The binder covers a broad surface of a wheat glutathione S-transferase, running from loops near the N-terminus, across the sides of neighbouring helices, to the C-terminal tail. Nonpolar patches there alternate with amides and charged side chains. The binder is a 66-residue minibinder that lays two helices against this surface.

Target: MATAKPILYGAWISSCSHRVRIALNLKGVDYEYKAVNPRTDPDYEKINPIKYIPALVDGDFVLSDSLAIMLYLEDKYPQHPLVPKDIKTKGLDLQIANIVCSSIQPLQGYGVIGLHEGRLSPDESLEVVQRYIDKGFRAIEKLLDGCDSKYCVGDEVHLGDVCLAPQIHAAINRFQIDMTKYPILSRLHDAYMKIPAFQAALPQNQPDAPSAK

Starting binder: GRLTPKEREAALIRRAEALYQEQQSLRAQARANGGTDSEEVAAARSARSREVARELLRTLLLIYGQ

Predicted complex (target, then binder):
């Protein structure tokens, strides 16, 4: 029985949208991607009243928040599980994912940066974002101290990796973070960039990146 | 002529992508040449990289911020 493919609303440069692209790619899910500017697109609020991106549309069901979406996808598409079965491994993995989702990414969000405007110089605003990225990355480095696994909590990709990869990519390409300070995260980044699902999800490879074809 | 809001947004998105691509290029240069470049060349690259990050942050705020 054929069903309509899910629709992902997002933006090429959004790290939260990037997470969901990776998850869909890893699971081999064929999806429709729709680029939106949630601030200025008059039709988006009709689809998603809270106006956050990413949003997943699955038939008549609309779900926002990248972590909520990825947990929904985990149950709907059980192939290529992203959540570890072992309770302690799952706890550590979700801790890493939530450091990114709750303690790093929100502090680089446009609502928070907009509160800086008029009070901080552009250099000071960048430095504030860099401080919060550094704090979170140092915490994750300590949590993974002594880790020699291929990915963050083992040799299979999990939610922690799916959240880390876009955060590291943004740190490098948007916020000028020197990754030599974070040797474990540097190693993980190199490993992620070898995976076709992660490569396809890169911001520059999305249809709404102006030079993409 | 004066740009429409849609045209202004498209121009800002193109600028954001150009800055994003320049940052990727600067990082690739640092990885390929960082061990052999003079301190002066490395410092200039780092300074440009910071300027790009600053301008990208500002440009993305103009597109998505409210």

Every structure and every verdict on binding here comes from computation, and none has been measured. Each mutant adds one substitution to the running best, which at first is the starting binder.

R50->I, in the binder's second helix, is predicted to destabilize the complex severely. The arginine lies against target Q176, whereas isoleucine only grazes Q176 and L126, and the backbone hydrogen bond from binder S46 to Q176 also goes. A short, branched side chain probably lacks the reach and polarity this spot calls for. R50 stays.

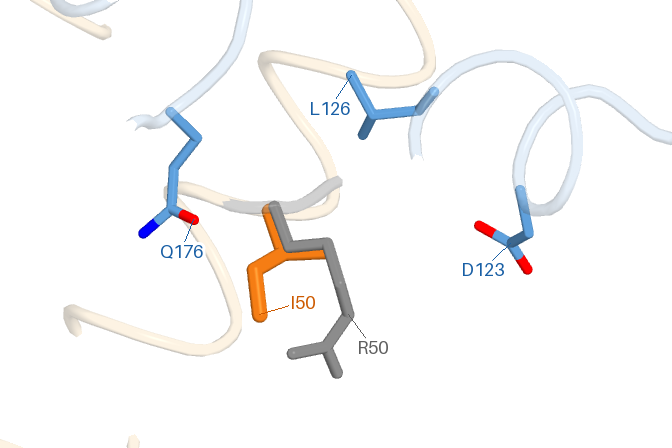
R50->I beside target D123, L126 and Q176, with the old side chain gray, the new one orange and target residues blue. In every panel, a dashed line is a polar contact in that particular model; the description keeps to bonds found in a majority of the models.

Y64->E, at the end of that helix, ranks far lower. The tyrosine rests on target A11, I13, N37 and Y110. Glutamate keeps Y110 and hydrogen-bonds to its backbone, but leaves the other three. New polar contacts apparently cannot pay for the loss of a broad ring on a partly nonpolar patch.

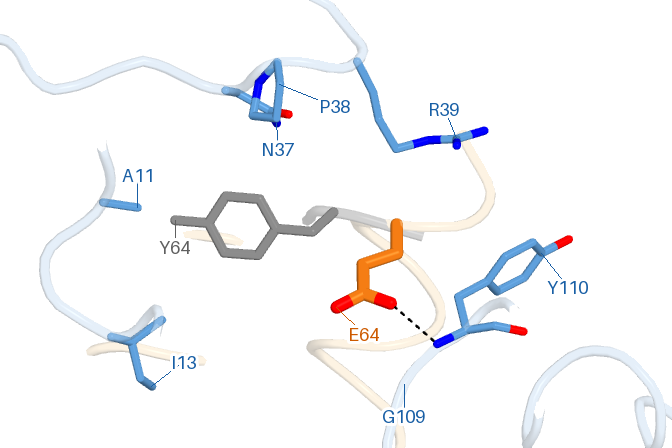
Y64->E among target A11, I13, N37, R39 and Y110.

E17->F, in the first helix, is expected to enhance affinity. Glutamate sits against target W12, A209 and P210 and hydrogen-bonds to S211. Phenylalanine gives up those bonds, keeps the three nonpolar neighbours and adds target Q204. The faces of a tryptophan and a proline plausibly suit a ring better than a carboxylate, which is costly to strip of water. This becomes the running best.

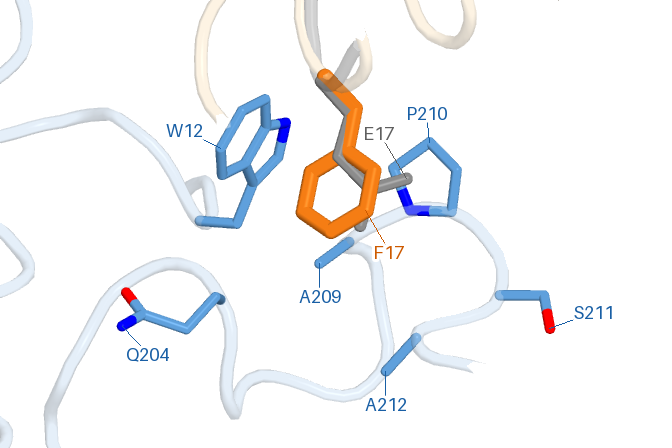
E17->F with target W12, Q204, A209, P210 and S211.

With A53->L, the design is far less likely to bind, by the model. The alanine tucks its methyl group from the second helix against target L126 and F175. The mutant cannot be placed reliably on the target, so there are no new contacts to read. Most likely the fit is too close to admit leucine.

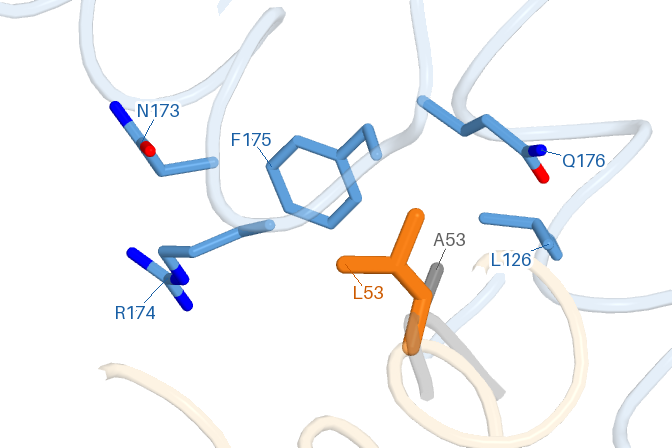
A53->L near target L126, R174, F175 and Q176.

Q24->Y leaves the ranking essentially unchanged. This first-helix glutamine touches target N173, and tyrosine reaches H169 as well. Binder Y20, a turn away, loses its own contact with N173, so the ring may simply redistribute the packing. Q24 is retained.

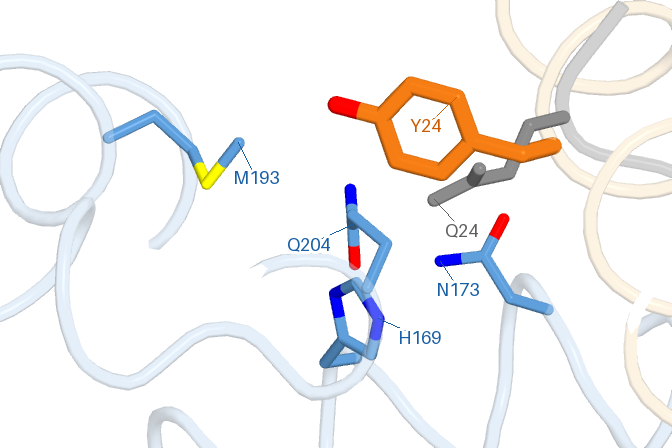
Q24->Y beside target H169, N173, M193 and Q204.

R31->H, late in the first helix, gives about as good a predicted binder. Arginine forms a salt bridge with target D190, while histidine finds no lasting partner. The bridge seems to contribute little, but nothing is gained by dropping it, and the running best stands.

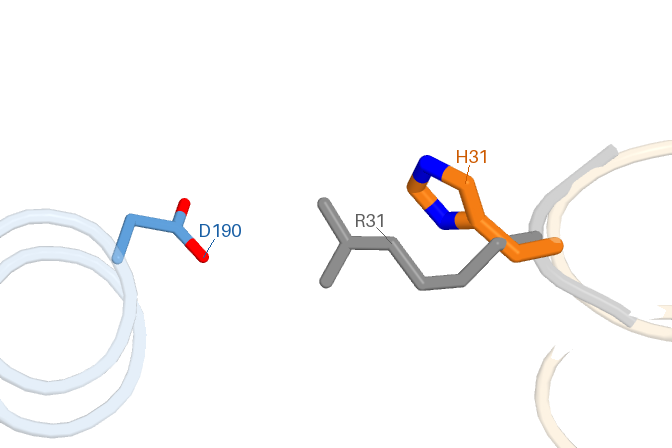
R31->H with target D190.

L61->Y is predicted to stabilize the complex slightly. In the running best, this second-helix leucine contacts target Y110, I113 and G114. Tyrosine lies instead against V112 and H116 and hydrogen-bonds to the histidine. Combining packing with a polar bond may just outweigh the contacts surrendered. Y61 is carried forward with F17.

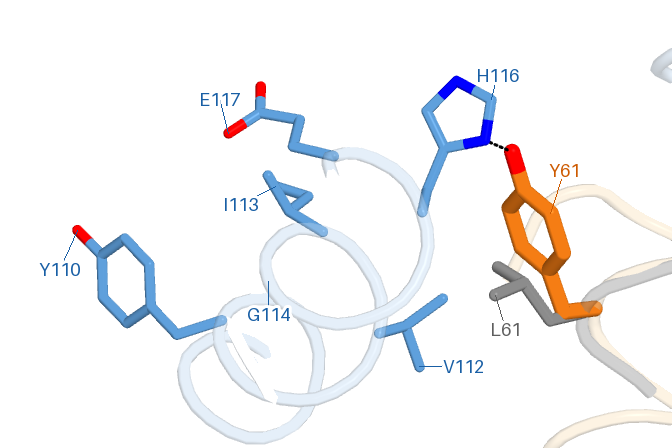
L61->Y among target Y110, V112, I113, G114 and H116.

Next door, L62->D makes no real difference to expected affinity. Both residues hydrogen-bond to target R39 through the binder's main chain, which probably explains why so drastic a change of side chain passes unnoticed. It is not kept.

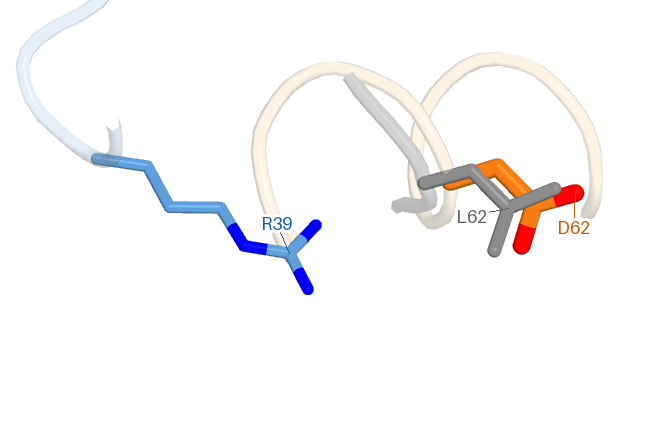
L62->D beside target R39.

F17->V ranks about level with the running best. Valine still meets target W12, A209 and P210, though it no longer reaches Q204 or S211. An aromatic ring therefore looks dispensable on this patch, although F17 remains in place.

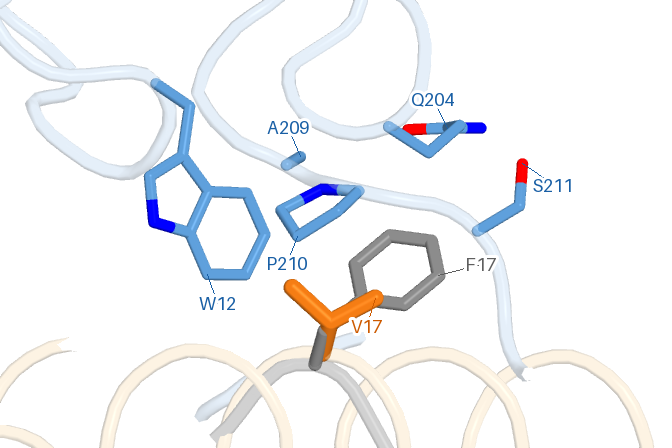
F17->V with target W12, Q204, A209, P210 and S211.

L57->M has little effect on the predicted stability of the complex. From the second helix, either side chain touches target V112, S125 and L126. One medium-sized hydrophobic residue appears to stand in for another, and leucine stays.

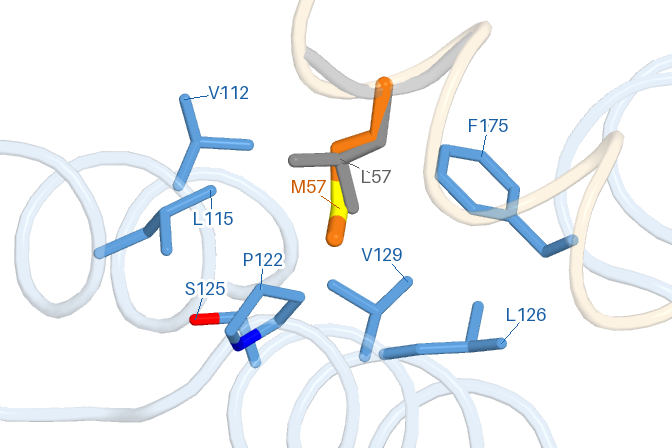
L57->M among target V112, L115, S125 and L126.

After L60->Q, the design is about as likely to bind, by the model. Leucine leans on target I13 and R174. Glutamine keeps the first contact and makes a hydrogen bond to the arginine, seemingly an even trade of packing for polarity. The substitution is left behind.

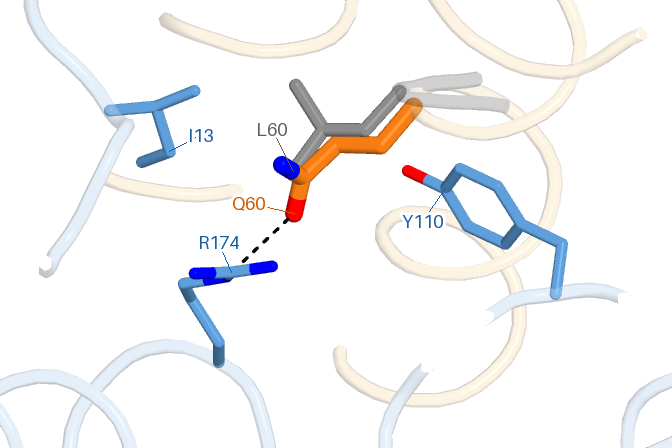
L60->Q near target I13, Y110 and R174.

R58->I makes a poorer predicted binder. The second-helix arginine only brushes target L115 and P122, and isoleucine actually settles onto P122, so the local contacts do not explain the drop. Farther off, binder Q24 loses target N173 and binder E9 comes near the like-charged target D41, though neither is clearly the cause.

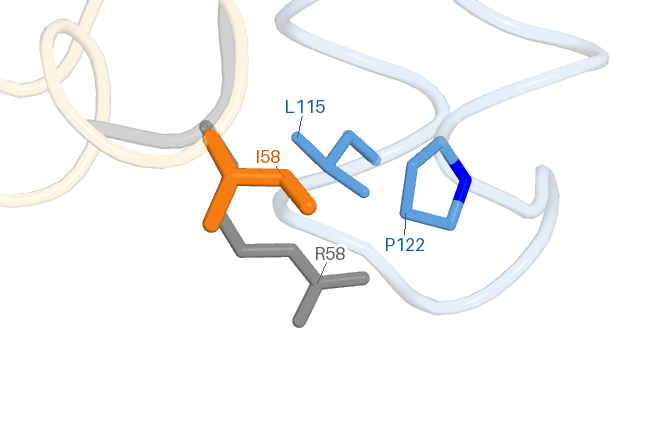
R58->I beside target L115 and P122.

R31->N ranks neither appreciably higher nor lower, and is not adopted. Like histidine, asparagine loses the salt bridge to target D190 with no steady replacement. That fits the general tendency of salt bridges to add little where water competes for both charges.

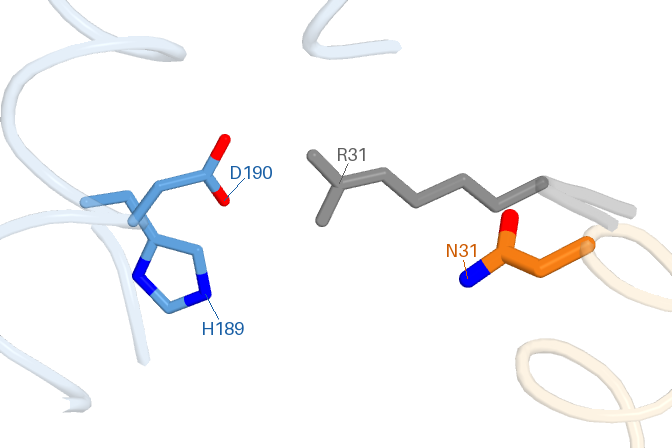
R31->N with target H189 and D190.

F17->L is expected to reduce affinity. Leucine holds target W12, A209 and P210 and loses Q204 and S211, just as the tolerated valine does. These contacts cannot account for the difference, which may lie in side-chain shape. Hydrophobicity alone seems an incomplete guide here.

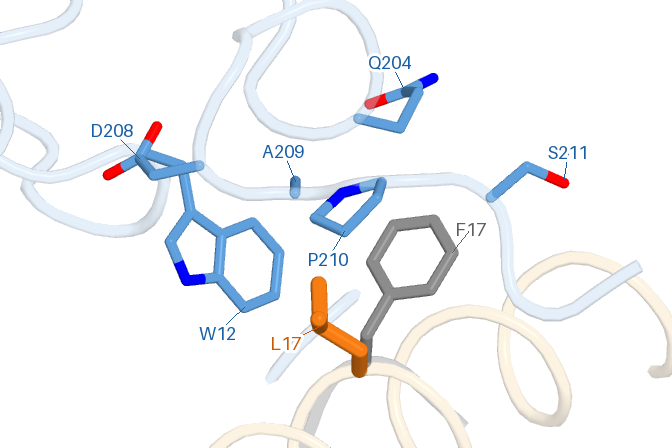
F17->L among target W12, Q204, A209, P210 and S211.

G65->D, in the binder's C-terminal tail, is neutral for predicted binding. Glycine makes only glancing contact with target R39, and aspartate rests against V112. A valine offers a carboxylate no charge partner, so the new contact is probably worth little. Glycine stays.

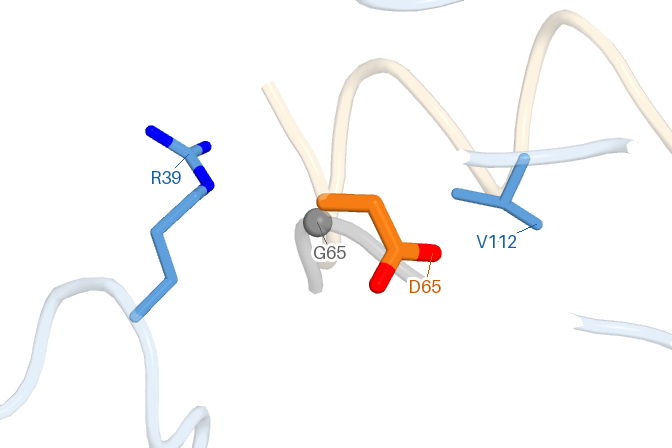
G65->D near target R39 and V112.

I13->Q, in the binder's first helix, ranks slightly higher. Isoleucine lies on target P210, whereas glutamine hydrogen-bonds to target W12. Tryptophan has a polar NH on its ring edge, and an amide may use that while binder F17 packs against the same residue. Q13 joins F17 and Y61 in the running best.

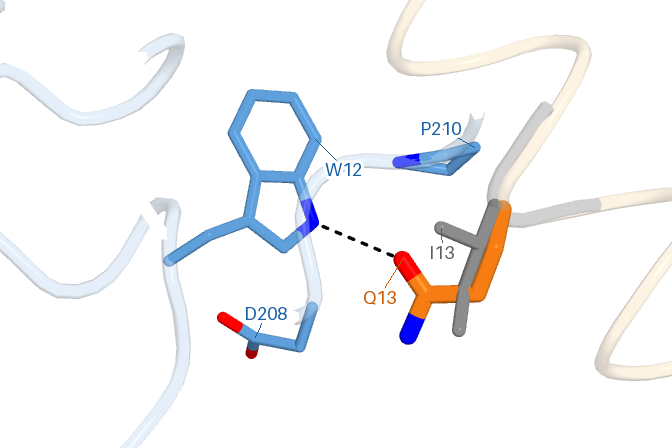
Binder I13->Q with target W12, D208 and P210.

L60->W is predicted to destabilize the complex. Tryptophan touches the same target residues as leucine, I13 and R174, but binder Y20 loses target I13 and binder Y64 loses target A11. Since glutamine is tolerated here, bulk is the likelier problem, with the large ring disturbing the packing around it.

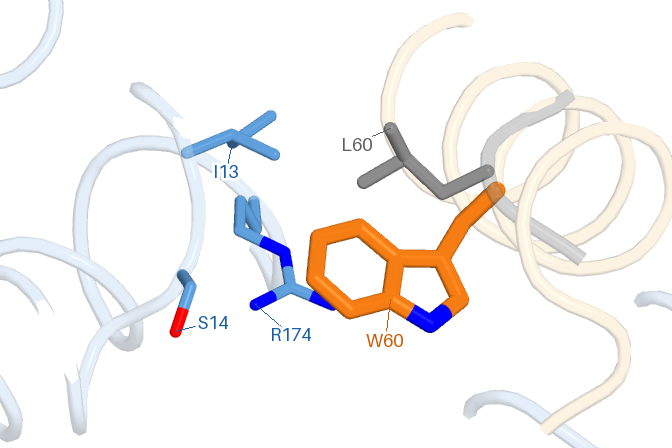
L60->W beside target I13, S14 and R174.

F17->M leaves expected affinity about where it is. Methionine preserves the ring's contacts with target W12, Q204, A209 and P210 and extends to A212. Its flexible chain can presumably follow the same surface, but with no clear advantage, so F17 is kept.

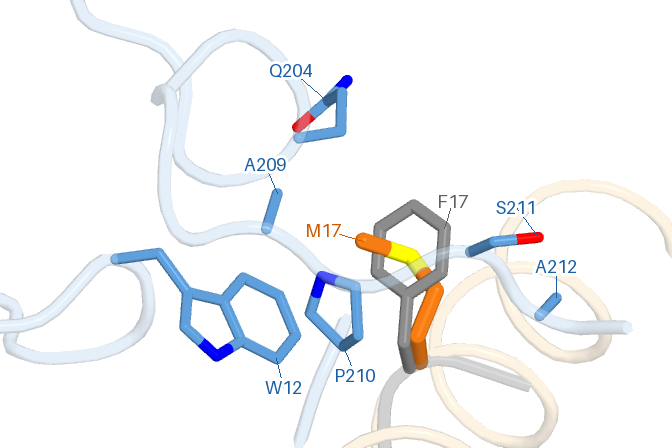
F17->M among target W12, Q204, A209, P210 and A212.

R27->Y yields a slightly better predicted binder. Both side chains reach from the first helix to target I172, and with tyrosine the salt bridge from binder R31 to target D190 reappears. Because that bridge seems dispensable in other mutants, a better match between ring and isoleucine is the more plausible explanation. Y27 is kept.

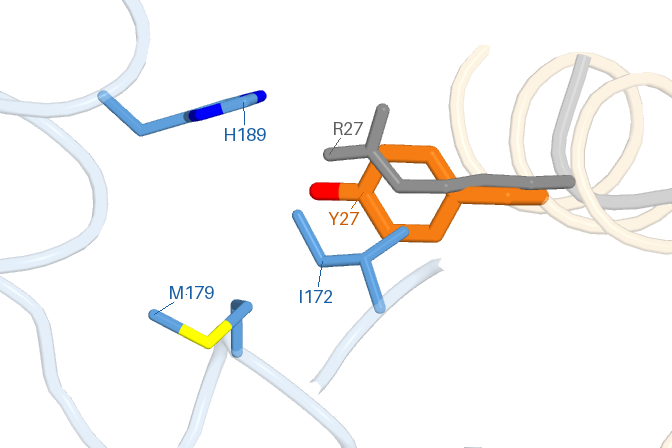
R27->Y with target I172, M179 and H189.

The best design overall thus carries I13->Q, E17->F, R27->Y and L61->Y. It ranks far higher than the start, and its interface is predicted with confidence.

Final binder: GRLTPKEREAALQRRAFALYQEQQSLYAQARANGGTDSEEVAAARSARSREVARELLRTLYLIYGQ

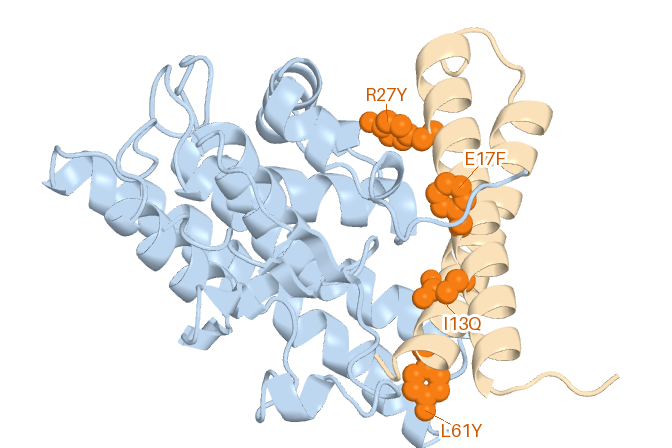
The whole final complex, with the target pale blue, the binder pale orange and the side chains that differ from the start as orange spheres.

Along the binder's first helix, the predictions favor an uncharged side chain at position 17 against target W12, A209 and P210. Phenylalanine, methionine and valine serve about equally, while leucine and glutamate fall short of phenylalanine. They mildly prefer a hydrogen-bonding glutamine at 13 and a tyrosine at 27. Binder Y20, which packs widely and hydrogen-bonds to target H169 and Q204, looks central, though no mutant tests it.

On the second helix, the predictions favor a long, charged arginine at 50, which in the final model pairs with target D123 and E127, a small alanine at 53 and an aromatic tyrosine at 64. Tyrosine at 61 adds a little, and medium-sized side chains suit 57 and 60. Positions 24, 31, 62 and 65 tolerate the substitutions tried. The changes most to be avoided are isoleucine at 50, added bulk at 53 and an acid in place of the ring at 64, followed by tryptophan at 60 and isoleucine at 58.